The target was uroporphyrin-III C-methyltransferase from Alphaproteobacteria.

Target sequence: MAKQFDIDIARVHDEASDTDRTRLLVDRIWPRGIPKADLGHDDWIKDIAPTTELRKWFDHDPDKWREFRNRYLQELADNTDAVDRCLAWCRAGPVTLLFAAKDRDHNQAVVLRDYLKQRLKGSKS

Starting antibody Fv, numbered sequentially along each chain: VH: QVQLVQSGAEVKKPGSSVKVSCKASGYNFNAYLMHWVRQAPGQGLEWMGWIILGFGKTQYNEKFKGRVTITADKSTSTAYMELSSLRSEDTAVYYCARLAQDSSYWGQGTTVTVSS VL: DIQMTQSPSSLSASVGDRVTITCKASQNINNYLAWYQQKPGKAPKSLISSTSIRESGVPSRFSGSGSGTDFTLTISSLQPEDFATYFCQQNLRPPITFGQGTKVEIK

Predicted structure:
Amino acid sequence: MAKQFDIDIARVHDEASDTDRTRLLVDRIWPRGIPKADLGHDDWIKDIAPTTELRKWFDHDPDKWREFRNRYLQELADNTDAVDRCLAWCRAGPVTLLFAAKDRDHNQAVVLRDYLKQRLKGSKS
Amino acid sequence: QVQLVQSGAEVKKPGSSVKVSCKASGYNFNAYLMHWVRQAPGQGLEWMGWIILGFGKTQYNEKFKGRVTITADKSTSTAYMELSSLRSEDTAVYYCARLAQDSSYWGQGTTVTVSS
Amino acid sequence: DIQMTQSPSSLSASVGDRVTITCKASQNINNYLAWYQQKPGKAPKSLISSTSIRESGVPSRFSGSGSGTDFTLTISSLQPEDFATYFCQQNLRPPITFGQGTKVEIK
């Protein structure tokens, strides 16, 4: 059986039922309506989030999804420090990427999960 | 090749501190955790803590009650473990280890002997 | 904390024997289980990760199986170089914990 890294995503408002997973907040801005003590996150990696310019351009518009994905993948390719931090957590154990966006299918966590899985797929010591 | 090279053996008196170094090479130091694990003579392996090397975030085994401090210097790709208030029970071989879900590498070990 | 219990603590076997070592976790650890081999005076050597994935260079006579709480390391035909102590380790969450070890000795 090939090695597999367990990475999923969840909205910050979803019930946090699994204490065995590392929870990484991947929004640039702290989610409204959630006290920091209540999120149960292990790390807030705000620098992994899309740049403010890209986020504002996208504005949660599904018609822009394909271009958003391409531009965010380019940002990730240039963002060594934040990506390394995410990879380190993924190598330690199972990870949930937390996001605030209401659209569960068109957000940065979807793209980031796929990117991290790809980066880990070719990793051998 | 991944290599973890540790500092040499130490003989310490009770109540003192020891700081062991672990120099990593052959991989992206910042994208992995470094663990510290010890093994007393004739005993099993005991996890002391970890550090995320590029970020410096740590987690410790509470058994050590704040006696252990793990640090890293990413410019030299070196992790450190300092154990304070040494007791004779701390006599052990101390290992750094890159313990990931997909692979593990161990340093050669550093023998620390605590005796009066 | 997740306790890891190995069985047996030691065993004697002959070259060519099939050896089975078990490891039981006190809680479900899914497949977050590794096996190590350690010879006297040496650092542990990684054998198996993710329950069943052999590390590079590890002979095919070593295999791992199990899930959840019950795990097994099997050596299908013991060789002279396999006499060592074997440890399991969970890496689901801190504190990272190890089994107490199983010493495999020549009969």

All structures and all effects of substitutions were inferred from computational predictions, not measured.

## Candidate 1

VH I52→V left computed binding about the same, and the starting design remained the parent. Both side chains at this CDR-H2 position rested against target W89, suggesting that this hydrophobic contact tolerated the loss of one carbon.

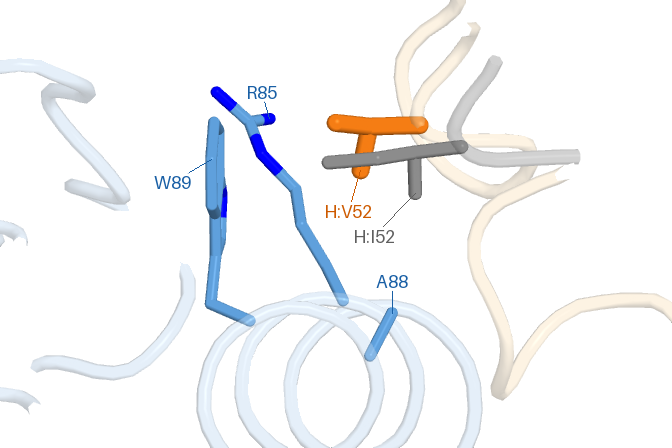
VH I52→V near target R85, A88 and W89, with the old side chain gray, the new one orange and target residues blue. Only one of the repeated predictions is pictured each time, with dashes for its possible hydrogen bonds; some don't hold up in repeat predictions, and the text doesn't count them.

## Candidate 2

VL Y32→L/S49→R/E55→P scored far below the parent and was discarded. In CDR-L1, VL Y32 had lain against target P94, whereas framework VL S49 and VL E55 in CDR-L2 had no consistent contact. The candidate could not be placed reliably on the target. Losing an aromatic ring against proline may have contributed, as may the added charge or backbone constraint.

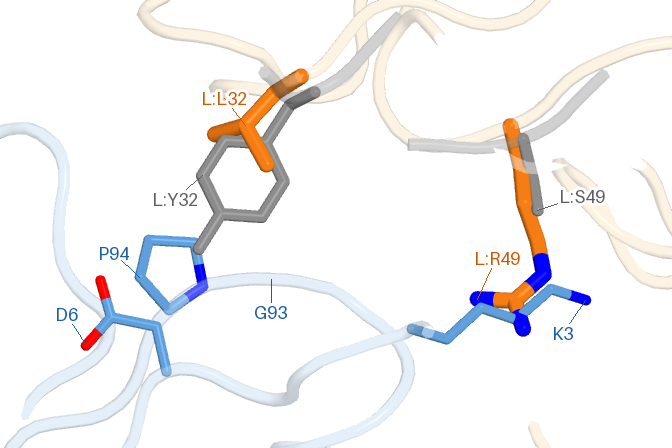
VL S49→R/Y32→L overlaid on the parent's pose, with target K3, D6, G93 and P94.

## Candidate 3

VH R98→Y/VL S52→A was predicted to diminish binding and was not kept. At the base of CDR-H3, the arginine had grazed target S125, while the tyrosine leaned on target R91. VL position 52 stayed out of regular contact. Elsewhere, VL Y32 gained a hydrogen bond to target D6, but VH Q101 lost its main-chain hydrogen bond with target R91, a possible cause of the decline.

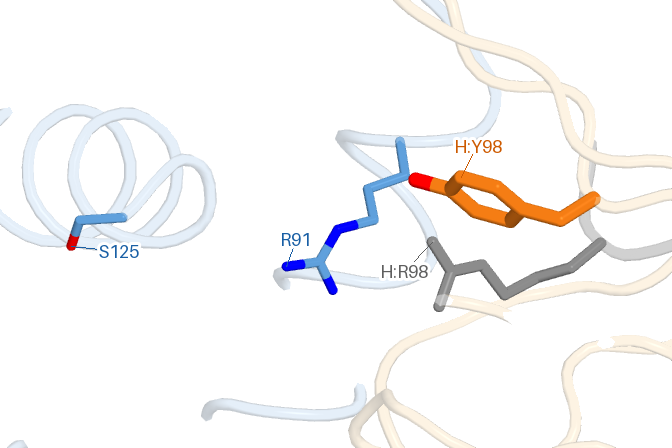
VH R98→Y with target R91 and S125.

## Candidate 4

With VH K57→Y/VL L92→K, computed binding went down sharply, and the parent was retained. The CDR-H2 tyrosine still met target W89 but lacked the lysine's hydrogen bond to the backbone of target D42. In CDR-L3, VL K92 preserved contact with target D20 and P94 and added a salt bridge to D20. That charge pair did not rescue the candidate, and neither substitution could be blamed alone.

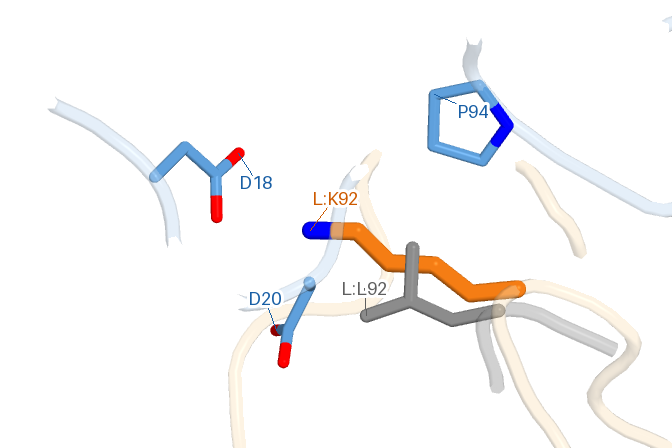
VL L92→K with target D18, D20 and P94.

## Candidate 5

VH D102→I/VL Y32→I was expected to reduce affinity greatly and was dropped. In CDR-H3, VH D102 had contacted target K3 and F5, while VL Y32 had covered target P94. No dependable binding arrangement emerged. As in candidate 2, an aliphatic residue had replaced VL Y32, hinting that the tyrosine mattered, although removing an acid near a target lysine could also have hurt.

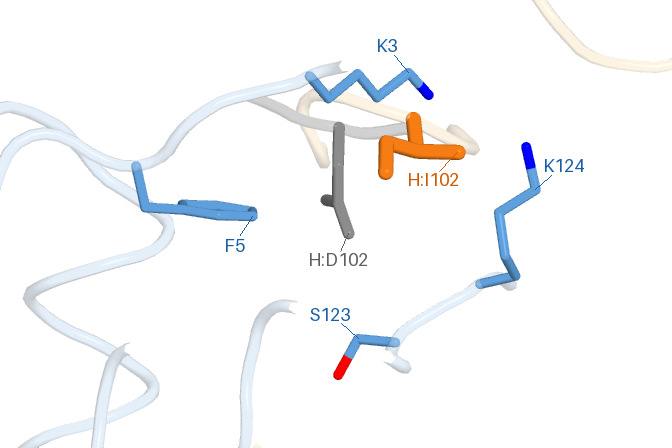
VH D102→I overlaid on the parent's pose, with target K3, F5, S123 and K124.

## Candidate 6

VH Y32→F scored about level with the parent and was not adopted. The CDR-H1 ring stayed against target R91 and also reached target S125, so the hydroxyl appeared dispensable.

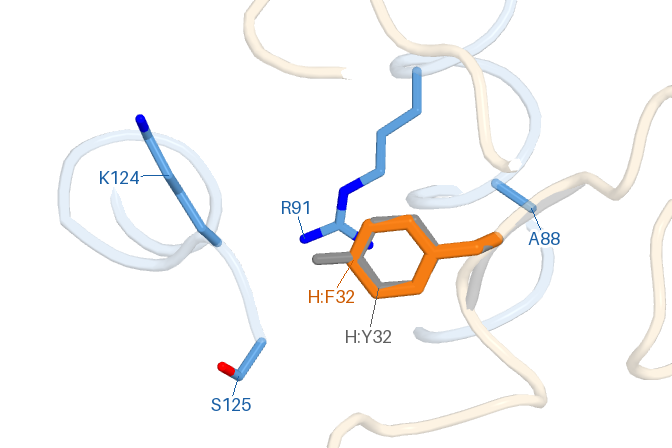
VH Y32→F with target A88, R91, K124 and S125.

## Candidate 7

VH A100→S/S103→G was predicted to boost binding and became the parent. Both CDR-H3 positions were marginal contacts: VH S100 brushed target F5 as well as R91, and VH G103 gave up a faint contact with target S125. New hydrogen bonds appeared elsewhere, from the VH Q101 backbone and VL S49 to target Q4, and from VL Y32 to target D6. The pair may have acted indirectly by letting the loop settle differently.

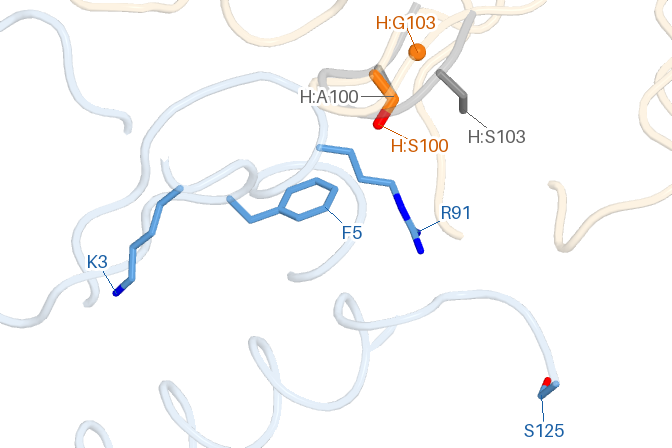
VH A100→S/S103→G with target K3, F5, R91 and S125.

## Candidate 8

VL N31→Y made little difference to computed binding and was set aside. The CDR-L1 asparagine had only skimmed target A2 and K3. Tyrosine sat against both and hydrogen-bonded to the K3 backbone, but these closer contacts with the target's N-terminus brought no evident benefit.

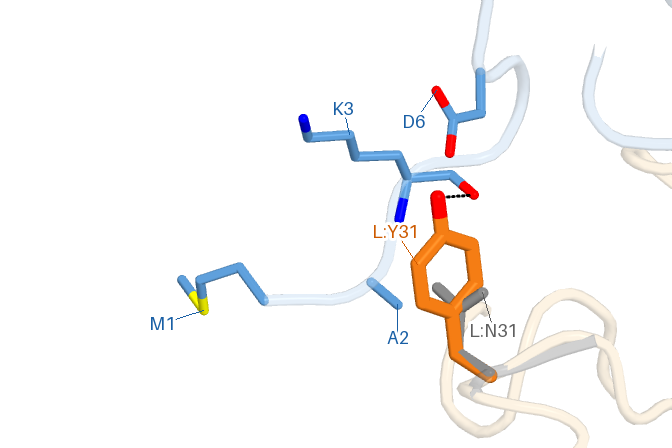
VL N31→Y with target M1, A2, K3 and D6.

## Candidate 9

VH F55→M/VH S100→R/VL R93→N was predicted to bind far worse and was rejected. In the parent, VH F55 had lain against target R85, VH S100 had lightly touched target F5 and R91, and VL R93 had formed a salt bridge with target D20. The new complex was too uncertain to interpret. Loss of the ring, loss of the salt bridge and a bulky cation near target R91 were all plausible causes.

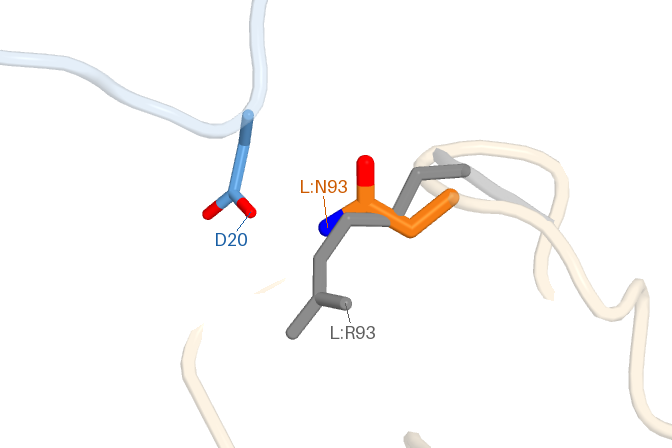
VL R93→N overlaid on the parent's pose, with target D20.

## Candidate 10

Computed binding held roughly steady with VH Y32→F/VL N31→I, so the parent stood. The phenylalanine again kept target R91 and added S125. The weak contacts of VL position 31 shifted from target A2 and K3 to K3 and Q4, and VL S50 also met Q4. The result agreed with the tolerance seen earlier at both positions.

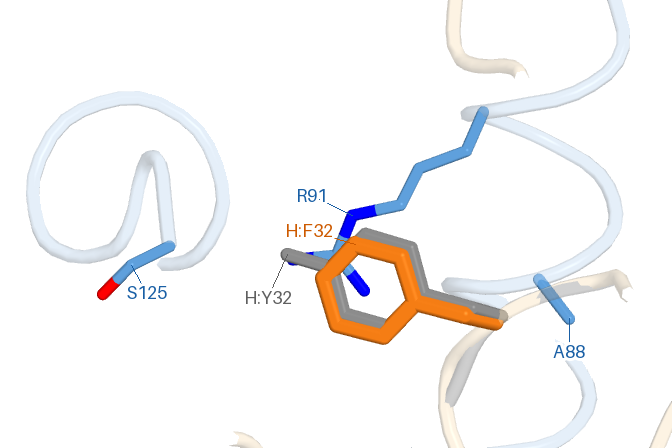
VH Y32→F with target A88, R91 and S125.

## Candidate 11

VH L53→P scored above the parent and replaced it. Neither residue at this CDR-H2 position consistently touched the target, and VH Q101 lost its packing against target R91, so the contacts did not explain the gain. Proline restricts the backbone and may have steadied the loop carrying VH I52 and F55.

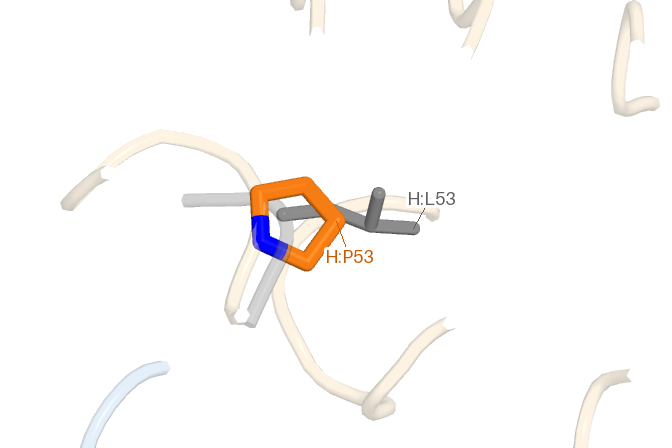
VH L53→P, with no target residue near enough to be drawn.

## Candidate 12

VH A31→S/VL I53→D/VL P95→R was expected to enhance affinity and was carried forward. In CDR-H1, VH S31 kept alanine's contact with target D84 and its backbone hydrogen bond to target R91. It added contact with target L87, a main-chain hydrogen bond with A88 and another hydrogen bond to R91, consistent with a small polar residue suiting this helix. VL position 53 exchanged contact with target Q4 for a salt bridge to K3, while VL position 95 had no stable contact before or after.

In CDR-H3, VH S100 settled against target R91, VH D102 formed a salt bridge with it, and VH Q101 hydrogen-bonded to the backbone of target C90. Hydrogen bonds to target Q4 and A92 were lost. Fuller engagement of target R91 may have driven the gain, but no single substitution could be credited.

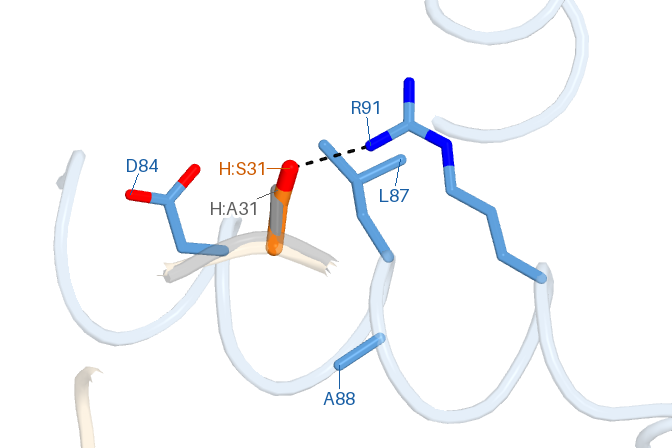
VH A31→S with target D84, L87, A88 and R91.

## Candidate 13

VL N30→G/D53→M was predicted to bind about as well as the parent and was not retained. Glycine lost a slight contact with target T19, and methionine traded the salt bridge to target K3 for glancing contacts with M1 and A2. That bridge therefore seemed unlikely to account for the preceding gain.

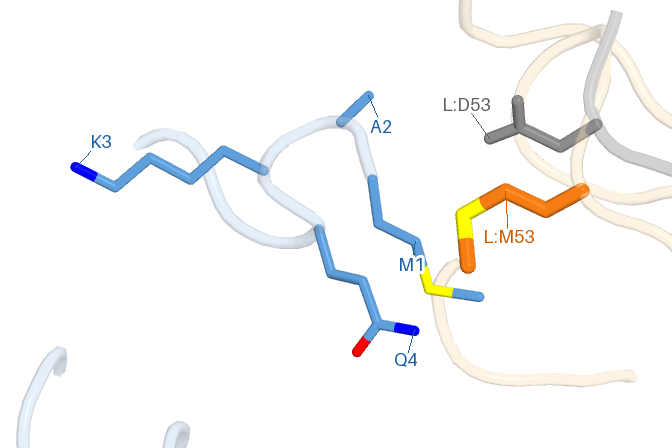
VL D53→M with target M1, A2, K3 and Q4.

## Candidate 14

VH Y32→W/VL Q27→R left predicted affinity essentially unchanged, and the parent was kept. Tryptophan lay against target R91 as tyrosine had, and VL R27 turned a faint contact with target D20 into a salt bridge. Meanwhile, VH D102 gained contact with target K3 but lost F5 and its salt bridge to R91. These changes may have offset each other.

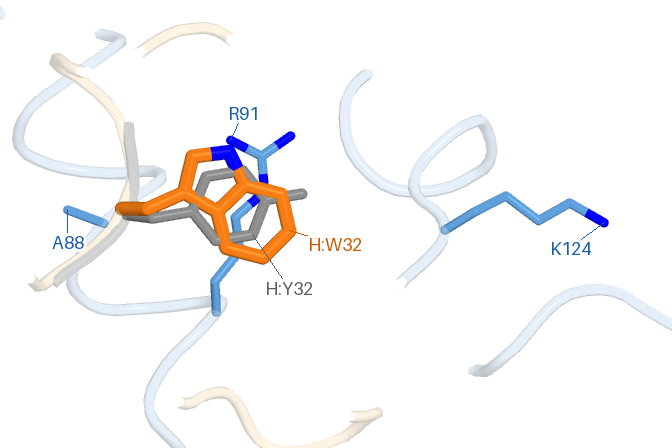
VH Y32→W with target A88, R91 and K124.

## Final design and target preferences

Candidate 12 was the best overall and scored far above the starting design. It carried VH A31→S/L53→P/A100→S/S103→G and VL I53→D/P95→R, and its interface was predicted with confidence.

Final sequence: VH: QVQLVQSGAEVKKPGSSVKVSCKASGYNFNSYLMHWVRQAPGQGLEWMGWIIPGFGKTQYNEKFKGRVTITADKSTSTAYMELSSLRSEDTAVYYCARLSQDGSYWGQGTTVTVSS VL: DIQMTQSPSSLSASVGDRVTITCKASQNINNYLAWYQQKPGKAPKSLISSTSDRESGVPSRFSGSGSGTDFTLTISSLQPEDFATYFCQQNLRPRITFGQGTKVEIK

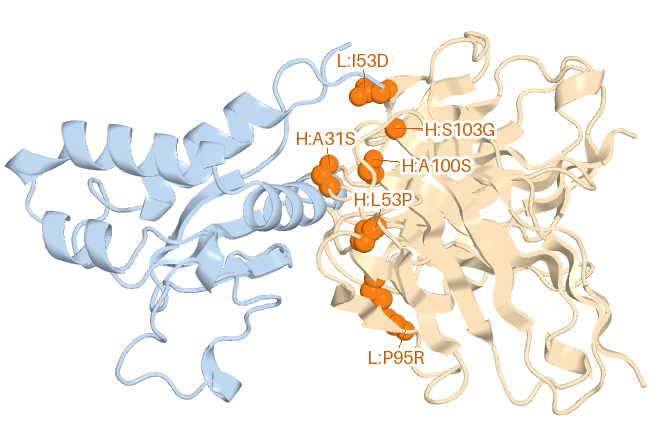
The final complex, with the target pale blue, the binder pale orange and side chains that differ from the start as orange spheres.

The predictions favored a binder whose VH gripped the target helix from D84 to A92. Target R91 was met by a small polar residue at VH 31, an aromatic ring at VH 32 (Y, F or W), the VH Q101 backbone and acidic VH D102. Hydrophobic VH L33, W50 and I52 covered target A88, W89 and A92, while VH N28 hydrogen-bonded to target D84 and VH F55 lay against R85. On the target's loops, the favored arrangement placed aromatic VL Y32 and nonpolar VL L92 against P94, with cationic VL R93 bridging D20 and D42. Proline at VH 53 and the VH S100/G103 pair were also preferred, possibly for loop shape.

The predictions disfavored combinations that made VL Y32 aliphatic, removed the charge of VL R93 or of VH K57, R98 or D102, replaced VH F55, or put a cation at VL 92 or VH 100, although none of these was tested alone. Extra contacts with the target's termini, or further salt bridges to target D20, offered no clear predicted advantage.